# Refining an antibody Fv against a PemK/MazF family toxin

The target is a type II toxin-antitoxin system PemK/MazF family toxin from an Actinomycetes bacterium.

Target sequence: MKLIKRGEIWIIRGHGYGSKPRPGIVIQNDDIQIESVTVVPLTTDRGEVESTRIPLLVRGPEISRLSFAMVDKVMPIRRIDFGPRVDVVDEKLLREIERALAGHLDLHRDAA

Starting binder, an antibody Fv with chains VH and VL, each numbered sequentially: VH: QVQLKESGPGLVAPSQSLSITCTVSGFSLTSYGVNWIRQPPGKGLEWLGMIWADDDKYYNSALKSRLSITKDNSKSQVFLKMNSLQTDDTARYYCARNSDRGFNTGGLGYWGQGTLVTVSA VL: DIQMTQTTSSLSASLGDRVTISCRASHDIDIALNWYQQKPDGTLKLLIYYASRLESGVPSRFSGSGSGTDYSLTISNLEQEDVATYFCQQVLSNSWTFGGGTKLEIK

The predicted pose of the binder on its target:
């Protein structure tokens, strides 16, 4: 069983009809070890809705690749459908993604 | 407190090699990468390359054949070597750490003061 | 390599002015563009990342805009401490190249 940790970027597959492998950021709590792992998939398409697309540089063969975390596409991926790990993001970027996801899901509406 | 300090030879003859040491404090080289940048007198900035926390290295493609970046994590030191110096390699050489967002923005948030290297016959 | 061009090498303005500094990329770099300030003493500071996002601790009178190949740094309400040279930097691929710089002076 692969050791998959929050903040890691892995190539993921099998996540839909006609889907090609793409990178995804693991956002699951490391203490929750179940068959699927919740990820935010990445795209190279910035799109038009800024609040749902969080930019990051991901290491690539030449130096970097500009990617966007699609918080509106958060999804479970079976552990068997994880390919290689390709990068890791830091805590500050993870908090930015968390805030964007919380906004997308309207989680702050009932807090505090 | 994050600090970087460059130490270099000052004056170097053409065709010789340059060696510069960046000594860092306030962070670990196992957690952050370090970049090298130079600035010729009266001119702009030129990114030379970087070494990442896990030893991945990236070099300016125009200079790649002449550059080598290495580090010693235990001594908190990063080393720049450049071969086959010419007079147009005269510049102030800086080391810099990525901002607190690390590689993810490419922003250089912490800079050394730079060390002047003059290439002259 | 992606080349970055700042066609204006020197710019003079008055205190309180609104100043815009331009930067052009040879290739589409989307938002992978940072801005730096170099004070006359040589001190360098990151101002803007991802074309428009303000680095922590940078005054709000600084703003950035653009995508694709054309980018701008705007300084509103110009202050004496803004005397500096301003550089753009692309961070997409191959090399992280800088523009040639724009020196800002106050008359």
């Amino acid at each position: 069983m692969k050791l998959i940790k929050r903040g890691e970027i892995w190539i993921i597959r099998g996540h839909g009809y006609g889907s090609k492998p793409r990178p995804g950021i693991v956002i699951q709590n490391d203490d929750i070890q179940i068959e699927s792992v919740t990820v935010v998939p990445l795209t190279t398409d910035r799109g038009e809705v800024e609040s749902t697309r969080i930019p990051l540089l991901v290491r690539g063969p030449e130096i970097s690749r500009l990617s966007f975390a699609m918080v509106d596409k958060v999804m479970p991926i079976r552990r068997i459908d994880f390919g290689p790990r390709v990068d890791v993001v830091d805590e500050k970027l993870l908090r930015e993604i968390e805030r964007a996801l919380a906004g997308h899901l309207d989680l702050h509406r009932d807090a505090a | 407190q994050v600090q970087l300090k460059e130490s270099g030879p000052g004056l170097v003859a053409p065709s010789q090699s340059l060696s510069i040491t960046c000594t860092v404090s306030g962070f670990s080289l196992t957690s952050y990468g370090v970049n090298w940048i130079r600035q010729p007198p009266g001119k702009g900035l030129e990114w030379l390359g970087m070494i990442w926390a896990d030893d991945d290295k990236y070099y300016n493609s125009a200079l790649k054949s002449r550059l080598s970046i290495t580090k010693d994590n235990s001594k908190s030191q990063v080393f720049l070597k450049m071969n086959s110096l010419q007079t147009d390699d005269t510049a102030r050489y800086y080391c810099a750490r990525n901002s607190d967002r690390g590689f993810n923005t490419g922003g250089l948030g912490y800079w050394g003061q730079g060390t002047l290297v003059t290439v002259s016959a | 390599d992606i080349q970055m061009t700042q066609t204006t090498s020197s710019l003079s303005a008055s205190l309180g002015d609104r100043v815009t500094i331009s930067c052009r990329a040879s290739h589409d770099i989307d938002i992978a563009l940072n801005w730096y300030q170099q004070k006359p003493d040589g001190t360098l500071k990151l101002l803007i990342y991802y074309a428009s996002r303000l680095e922590s601790g940078v005054p709000s009178r600084f703003s950035g805009s653009g995508s694709g190949t054309d980018y701008s740094l705007t300084i509103s309400n110009l202050e004496q401490e803004d005397v500096a040279t301003y550089f753009c930097q692309q961070v997409l691929s191959n090399s992280w190249t800088f523009g040639g710089g724009t020196k800002l002076e106050i008359k």

Every structure and every verdict on binding below was computed; none was measured in an experiment.

## 1. VL asparagine 94 to isoleucine

The first candidate carried one replacement, VL asparagine 94 to isoleucine. Asn94 sits in CDR-L3, where it only grazed target Glu62 and Ile63.

With this replacement introduced, the predicted verdict for binding was a large impairment, and the parent stayed as it was. The model could not place the binder with confidence, so there were no new contacts to read. Isoleucine gives up asparagine's polar group beside a charged glutamate, but so light a contact hardly explains so large a fall.

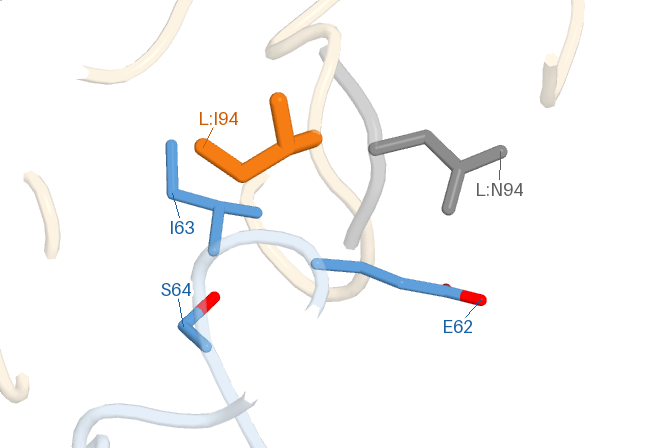
VL asparagine 94 to isoleucine, laid onto the parent's pose near target Glu62, Ile63 and Ser64, with the old side chain gray, the new one orange and the target's residues blue. Throughout, dashed lines are the polar contacts of just the one model drawn; only those that persist from model to model count as bonds in the text.

## 2. VH asparagine 104 to tyrosine, VL aspartate 30 to glutamate, VL tyrosine 50 to lysine

This candidate combined three replacements. VH Asn104, in CDR-H3, shared a backbone-to-backbone hydrogen bond with target Leu57 and lay against Leu93. VL Asp30, in CDR-L1, formed a salt bridge with target Arg46 and touched Leu66. VL Tyr50, in CDR-L2, rested on target Pro55, and its side chain hydrogen-bonded to the backbone of Leu57.

Following these replacements, the binder was predicted to bind the target much more weakly, so the parent was kept. No reliable pose emerged. Lysine 50 would have put a charge where an aromatic ring had met proline, a plausible cost, though the three changes cannot be separated.

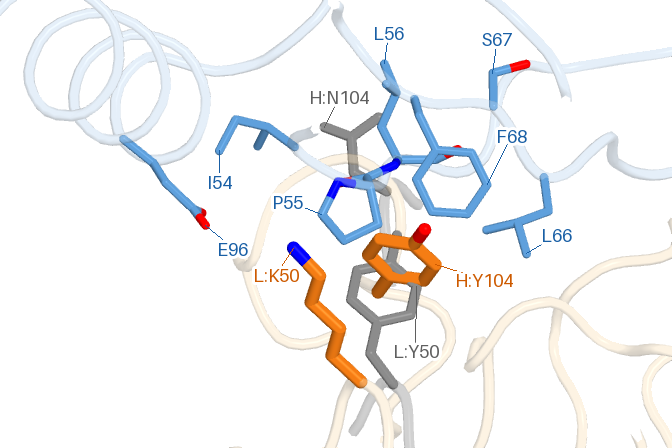
VH asparagine 104 to tyrosine and VL tyrosine 50 to lysine, laid onto the parent's pose, with target Pro55, Leu56, Leu66 and Glu96 among the residues drawn.

## 3. VH aspartate 54 to tyrosine, VL aspartate 30 to tryptophan

Both replacements removed an acid. VH Asp54, in CDR-H2, made a salt bridge with target Arg59; VL Asp30 made one with target Arg46 and also touched Leu66.

Binding was evaluated computationally for the pair, which was predicted to hurt it badly. The parent did not change, and the model again gave no trustworthy placement. Neither tyrosine nor tryptophan carries the negative charge that had faced these arginines, which probably mattered, but the pair does not show which loss weighed more.

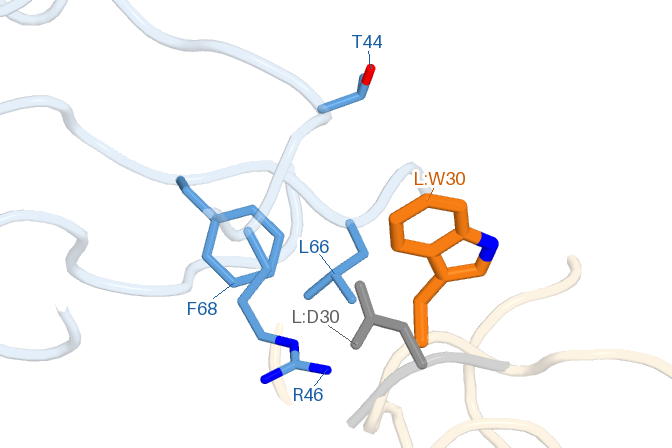
VL aspartate 30 to tryptophan, laid onto the parent's pose beside target Thr44, Arg46, Leu66 and Phe68.

## 4. VH phenylalanine 103 to tyrosine, VL isoleucine 31 to threonine, VL leucine 92 to valine

VH Phe103, in CDR-H3, was buried among target Leu57, Val58, Arg59, Ile63 and Ser64. VL Ile31, in CDR-L1, lay against target Pro55 and Leu66. VL Leu92, in CDR-L3, offered a backbone hydrogen bond to target Ser64.

Curator note: with all three in place, the binder was predicted to bind the target far worse, and the parent remained. Its position on the target could not be modelled with confidence. Threonine is more polar than isoleucine and suits a greasy patch less well, which may have contributed; the trial isolates none of the three.

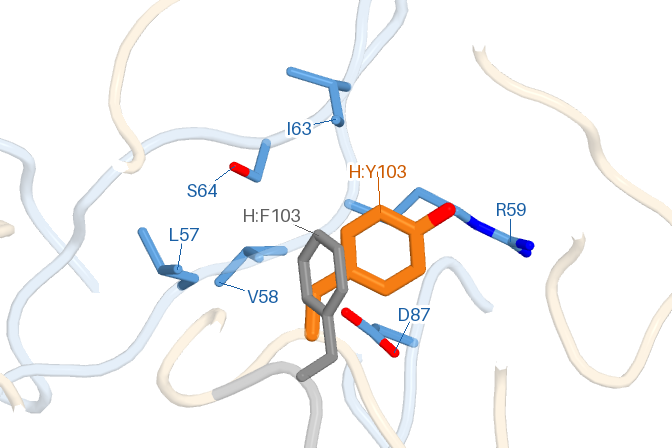
VH phenylalanine 103 to tyrosine near target Leu57, Arg59, Ile63, Ser64 and Asp87.

## 5. VL tyrosine 50 to arginine, VL arginine 53 to phenylalanine

Both replacements fell in CDR-L2. Tyr50 still held target Pro55 and the backbone of Leu57, while Arg53 formed a salt bridge with target Glu96.

Carrying the two, the binder was expected to attach to the target much less firmly, and the parent stood. Once more the modelled pose was too uncertain to interpret. Phenylalanine cannot pair with Glu96 as arginine did, a likely part of the loss, although the change at position 50 came with it.

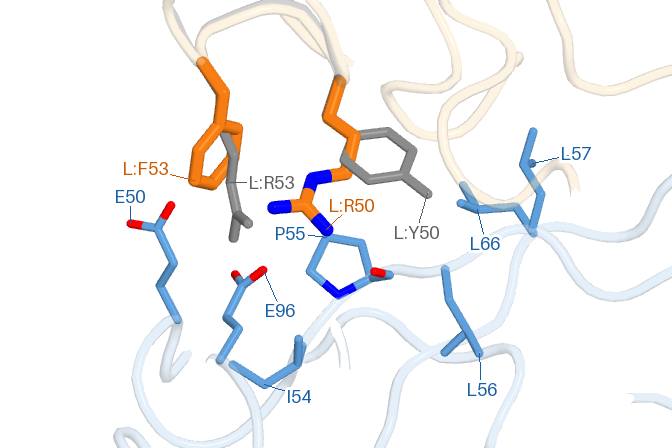
VL tyrosine 50 to arginine and VL arginine 53 to phenylalanine, laid onto the parent's pose near target Pro55, Leu57, Leu66 and Glu96.

## 6. VH glycine 102 to asparagine, VH asparagine 104 to methionine, VL asparagine 94 to histidine

VH Gly102, in CDR-H3, had no steady contact with the target. VH Asn104 kept its backbone pairing with target Leu57 and its place against Leu93, and VL Asn94 its light touch on Glu62 and Ile63.

In the event of these replacements, predicted affinity for the target decreased, clearly but less drastically than before; the parent was retained. Yet contacts were added. The Asn102 side chain hydrogen-bonded to the backbone of Val88, Met104 lay on Leu56, Val89 and Leu93 while keeping the Leu57 pairing, His94 hydrogen-bonded to Glu62, and VL Tyr50 reached Leu66. These contacts do not explain the decline.

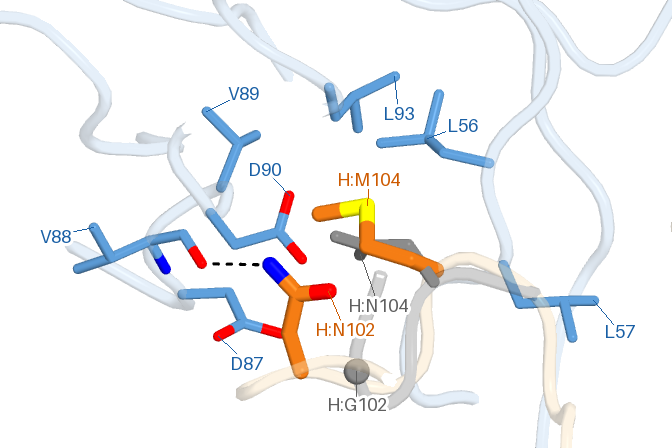
VH asparagine 104 to methionine and VH glycine 102 to asparagine around target Leu56, Leu57, Val88, Val89 and Leu93.

## 7. VH asparagine 104 to serine, VL aspartate 30 to glycine

Two familiar positions each received a smaller residue. Asn104 had its backbone pairing with target Leu57 and its contact with Leu93; Asp30 had its salt bridge with Arg46 and its contact with Leu66.

With both introduced, the predicted verdict for binding was improvement, and both were carried into a new parent. Ser104 now touched Leu57, without the backbone pairing, and Gly30 only skimmed Leu66. VL Ile31 gained Leu56, while Ala32 and Tyr50 gained Leu57. In exchange, VH Trp52 left Arg59, VH Phe103 left Leu57 and Tyr50 left Pro55. The smaller side chains may have let the interface resettle; their separate shares are unknown.

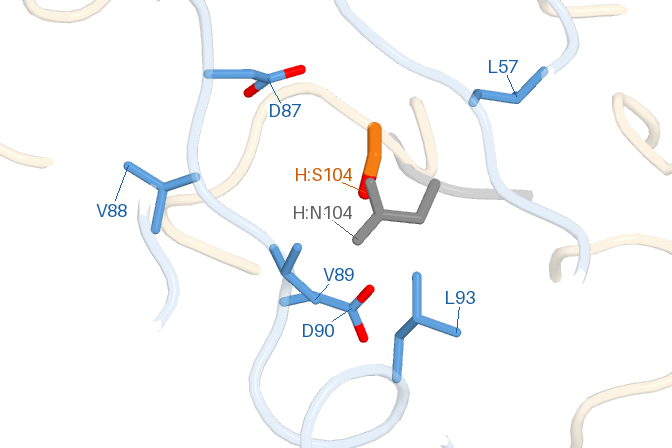
VH asparagine 104 to serine near target Leu57, Val88, Val89, Asp90 and Leu93.

## 8. VH threonine 105 to serine

Thr105, in CDR-H3, lay against target Asp90.

Following its replacement, the binder was predicted to bind the target more strongly, and Ser105 joined the parent. Serine is one methyl group smaller and kept the Asp90 contact, while VL Tyr49 lost its contact with target Lys92. Nothing in these contacts accounts for the gain.

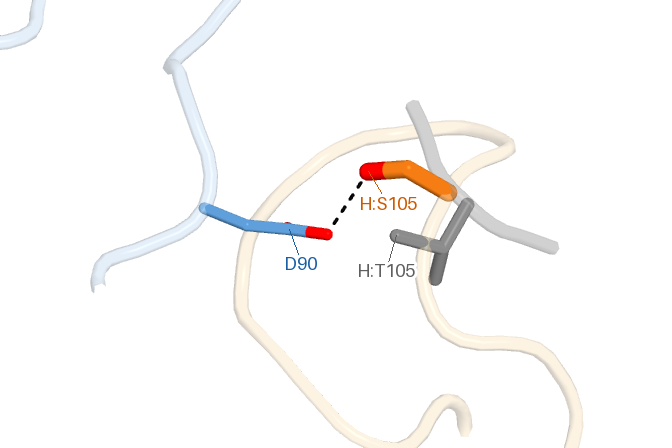
VH threonine 105 to serine beside target Asp90.

## 9. VH asparagine 98 to aspartate, VL glycine 30 to aspartate

VH Asn98, in CDR-H3, had no steady target contact, and VL Gly30 only brushed Leu66. The second replacement restored the original residue at position 30.

Binding was evaluated in the model for this pair, which was predicted to hurt it severely; the parent kept Asn98 and Gly30. No dependable pose was found. Both replacements add negative charge, but Asp30 had earlier paired with Arg46, so charge alone is not a convincing explanation.

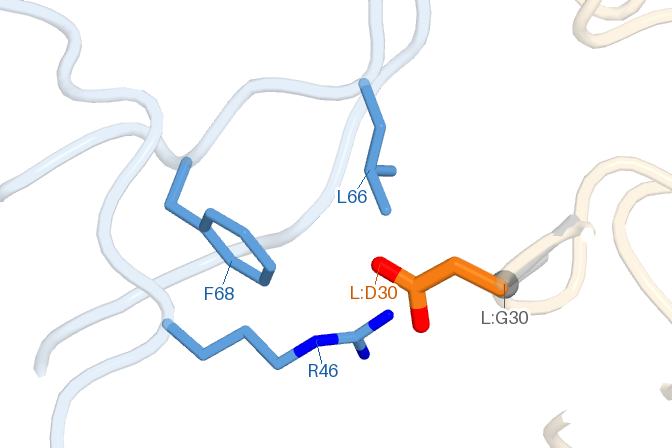
VL glycine 30 to aspartate, laid onto the parent's pose near target Arg46, Leu66 and Phe68.

## 10. VH glycine 102 to serine, VL aspartate 28 to lysine, VL leucine 92 to isoleucine

Gly102 now lightly met target Asp87 and Val88. VL Asp28, in CDR-L1, came close to Arg46, and Leu92 shared a backbone-to-backbone hydrogen bond with Ser64.

Curator note: with these in place, the binder was predicted to bind the target worse, and the parent was unchanged. The Ser102 side chain hydrogen-bonded to the backbone of Val88 and touched Asp90. Ile92 covered Ser64, Arg65 and Leu66 but lost the backbone pairing, and Lys28 held nothing steadily. Lysine's positive charge suits the neighborhood of Arg46 poorly, one possible cause among three changes.

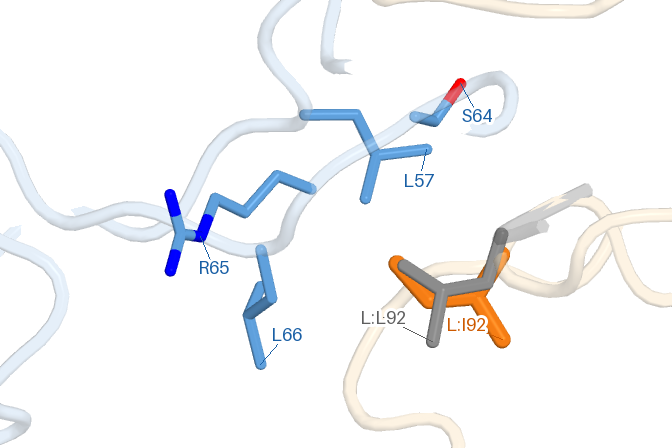
VL leucine 92 to isoleucine near target Leu57, Ser64, Arg65 and Leu66.

## 11. VH asparagine 98 to aspartate, VH glycine 102 to lysine, VL valine 91 to isoleucine

Asn98 again had no steady contact, and Gly102 skimmed Asp87 and Val88. VL Val91, in CDR-L3, made a backbone hydrogen bond to target Ser64.

Carrying all three, the binder was expected to attach to the target far less firmly, so the parent held. Lys102 lay against Asp90, Ile91 added Leu57 while keeping its hydrogen bond, and VH Phe103 exchanged Ile63 for Asp87. However, VH Asp100 lost its side-chain hydrogen bond to the backbone of Glu91, and VL Leu92 lost its pairing with Ser64. Those losses may have outweighed the gains.

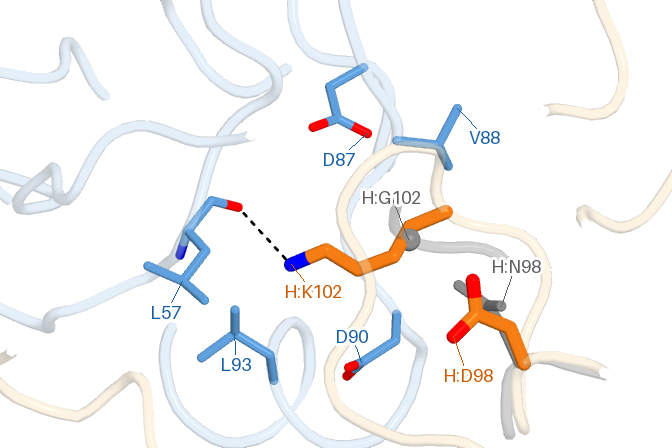
VH glycine 102 to lysine and VH asparagine 98 to aspartate around target Leu57, Asp87, Val88, Asp90 and Leu93.

## 12. VH glycine 102 to lysine

Here the lysine was tried alone, replacing the glycine that skimmed Asp87 and Val88.

In the event of this single replacement, predicted affinity for the target decreased plainly, and Gly102 stayed in the parent. Lys102 reached Val89 and Asp90, and VL Leu92 gained Leu66. But VH Asp100 lost both its contact with Asp90 and its hydrogen bond to the backbone of Glu91, and VL Ile31 lost Leu66. The bulky lysine probably disturbed its neighbors more than its attraction to Asp90 repaid.

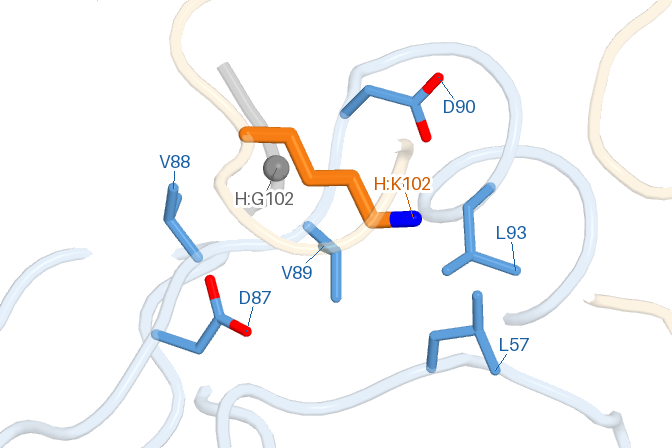
VH glycine 102 to lysine near target Asp87, Val88, Val89 and Asp90.

## 13. VH tyrosine 58 to arginine, VH phenylalanine 103 to tyrosine, VL valine 91 to isoleucine

VH Tyr58, in CDR-H2, lay against target Ile63. Phe103 touched Arg59 and Ile63 and made a backbone hydrogen bond to Asp87, while Val91 made one to Ser64.

With the three introduced, the predicted verdict for binding was improvement, and all became part of the parent. The Arg58 side chain hydrogen-bonded to the backbone of Gly60. Tyr103 kept Arg59 and Asp87 but left Ile63, and Ile91 gave up its hydrogen bond and settled on Leu57. VH Asp100 and Arg101 gained Glu91, and VL Leu92 gained Ser64, while Tyr50 lost Leu56. Isoleucine's larger greasy surface may suit Leu57, but credit cannot be divided.

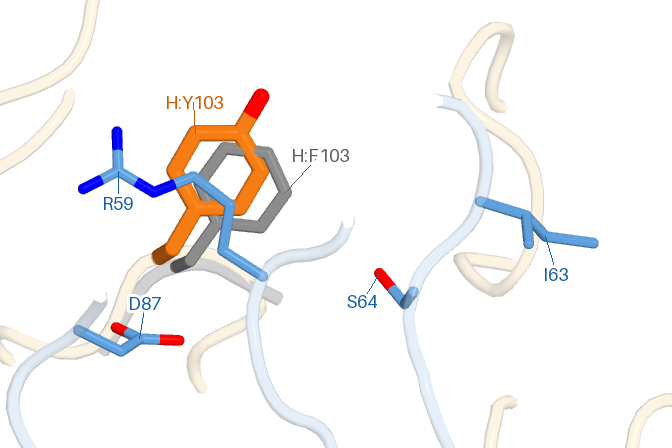
VH phenylalanine 103 to tyrosine near target Arg59, Ile63, Ser64 and Asp87.

## 14. VH glycine 102 to lysine

The same lysine was tested in the new parent, where Gly102 made a backbone hydrogen bond to target Asp90.

Following this replacement, the binder was predicted to bind the target much more weakly, and the glycine was kept. Lys102 found no steady contact. VH Ser104 gained a backbone hydrogen bond to Asp87, but Asp100 and Arg101 both lost Glu91, and Arg101 also lost its side-chain hydrogen bond to the backbone of Val89. The larger residue likely upset the loop's contacts.

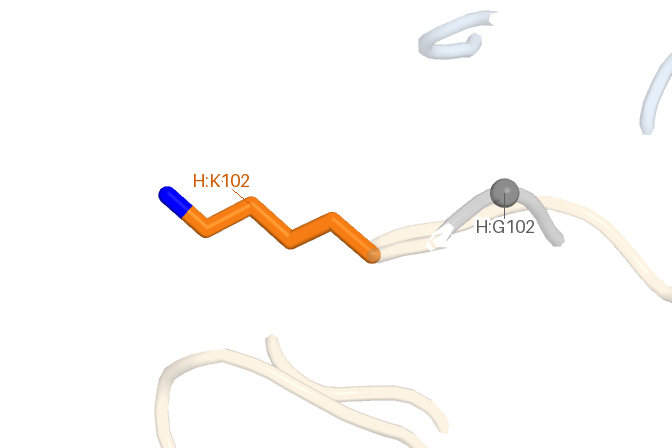
VH glycine 102 to lysine, with the old binder laid onto the new pose and no target residue close enough to be drawn.

## 15. VH tryptophan 52 to tyrosine, VH glycine 102 to lysine

Trp52, in CDR-H2, touched target Arg59 and Asp87; Gly102 held its backbone hydrogen bond to Asp90.

Binding was evaluated in the model for the pair, which was predicted to hurt it greatly, so neither was adopted. Tyr52 kept only Arg59, and Lys102 again had no steady contact. Asp100 lost Glu91, Tyr103 lost its hydrogen bond to Asp87, Ser104 lost Leu57, and Arg58 ended near the like-charged Arg59. Since Lys102 alone had already been very costly, the effect of Tyr52 remains unclear.

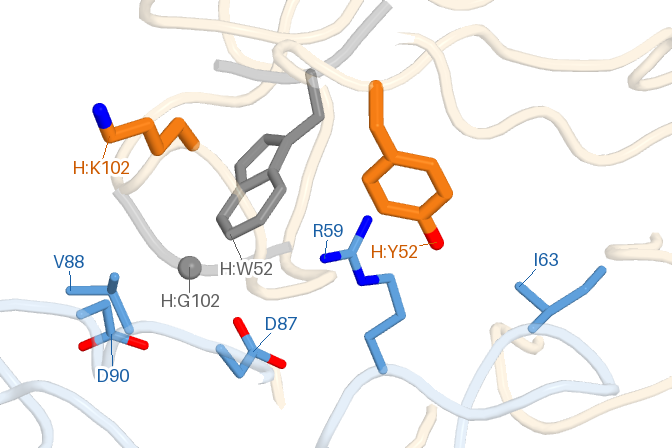
VH tryptophan 52 to tyrosine and VH glycine 102 to lysine near target Arg59, Ile63, Asp87, Val88 and Asp90.

## The resulting design

The overall best was candidate 13, predicted to bind far better than the starting binder. It carries VH Arg58, Tyr103, Ser104 and Ser105, and VL Gly30 and Ile91.

Final binder: VH: QVQLKESGPGLVAPSQSLSITCTVSGFSLTSYGVNWIRQPPGKGLEWLGMIWADDDKRYNSALKSRLSITKDNSKSQVFLKMNSLQTDDTARYYCARNSDRGYSSGGLGYWGQGTLVTVSA VL: DIQMTQTTSSLSASLGDRVTISCRASHDIGIALNWYQQKPDGTLKLLIYYASRLESGVPSRFSGSGSGTDYSLTISNLEQEDVATYFCQQILSNSWTFGGGTKLEIK

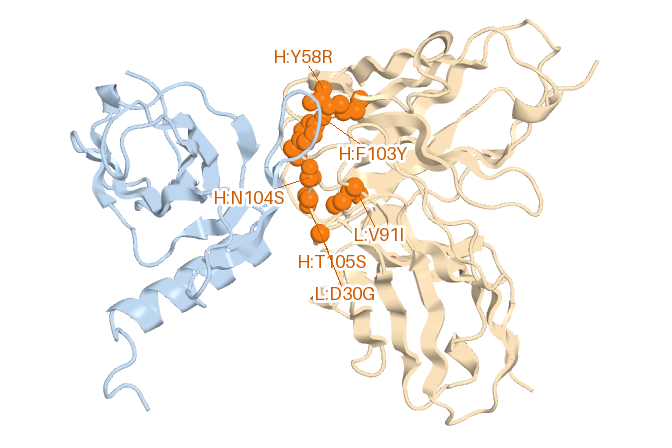
The whole final complex, with the target pale blue, the binder pale orange and the side chains that differ from the start shown as orange spheres.

## What this target wants from a binder

The predictions favor matching charges at the rim. VH Asp54 and Asp56 face target Arg59, VH Arg101 and VL Arg53 face Glu91 and Glu96, and VL Glu55 faces Lys92. Losing Asp54 or Arg53 accompanied large predicted falls, though never alone. VL Asp30 was dispensable in the company of VH Ser104.

Around target Pro55, Leu56 and Leu57, the predictions favor greasy or aromatic VL residues: Ile31, Ala32, Tyr50 and Ile91. Charged replacements at Tyr50 appeared only in losing combinations. Ile91 appeared in both a losing and a winning one, so its value depends on context or partners.

In CDR-H3, small residues are favored. Gly102 is the clearest case: lysine alone lowered predicted binding in two parents, and asparagine and serine appeared only in weaker combinations. Serine fits at 104 and 105, whereas tyrosine and methionine at 104 came with losses. Tyr103 succeeded in one combination and failed in another.

It also seems prudent to keep VL Asn94, since isoleucine alone was very costly, and VH Asn98, since aspartate failed twice in company. More contacts did not reliably mean stronger predicted binding.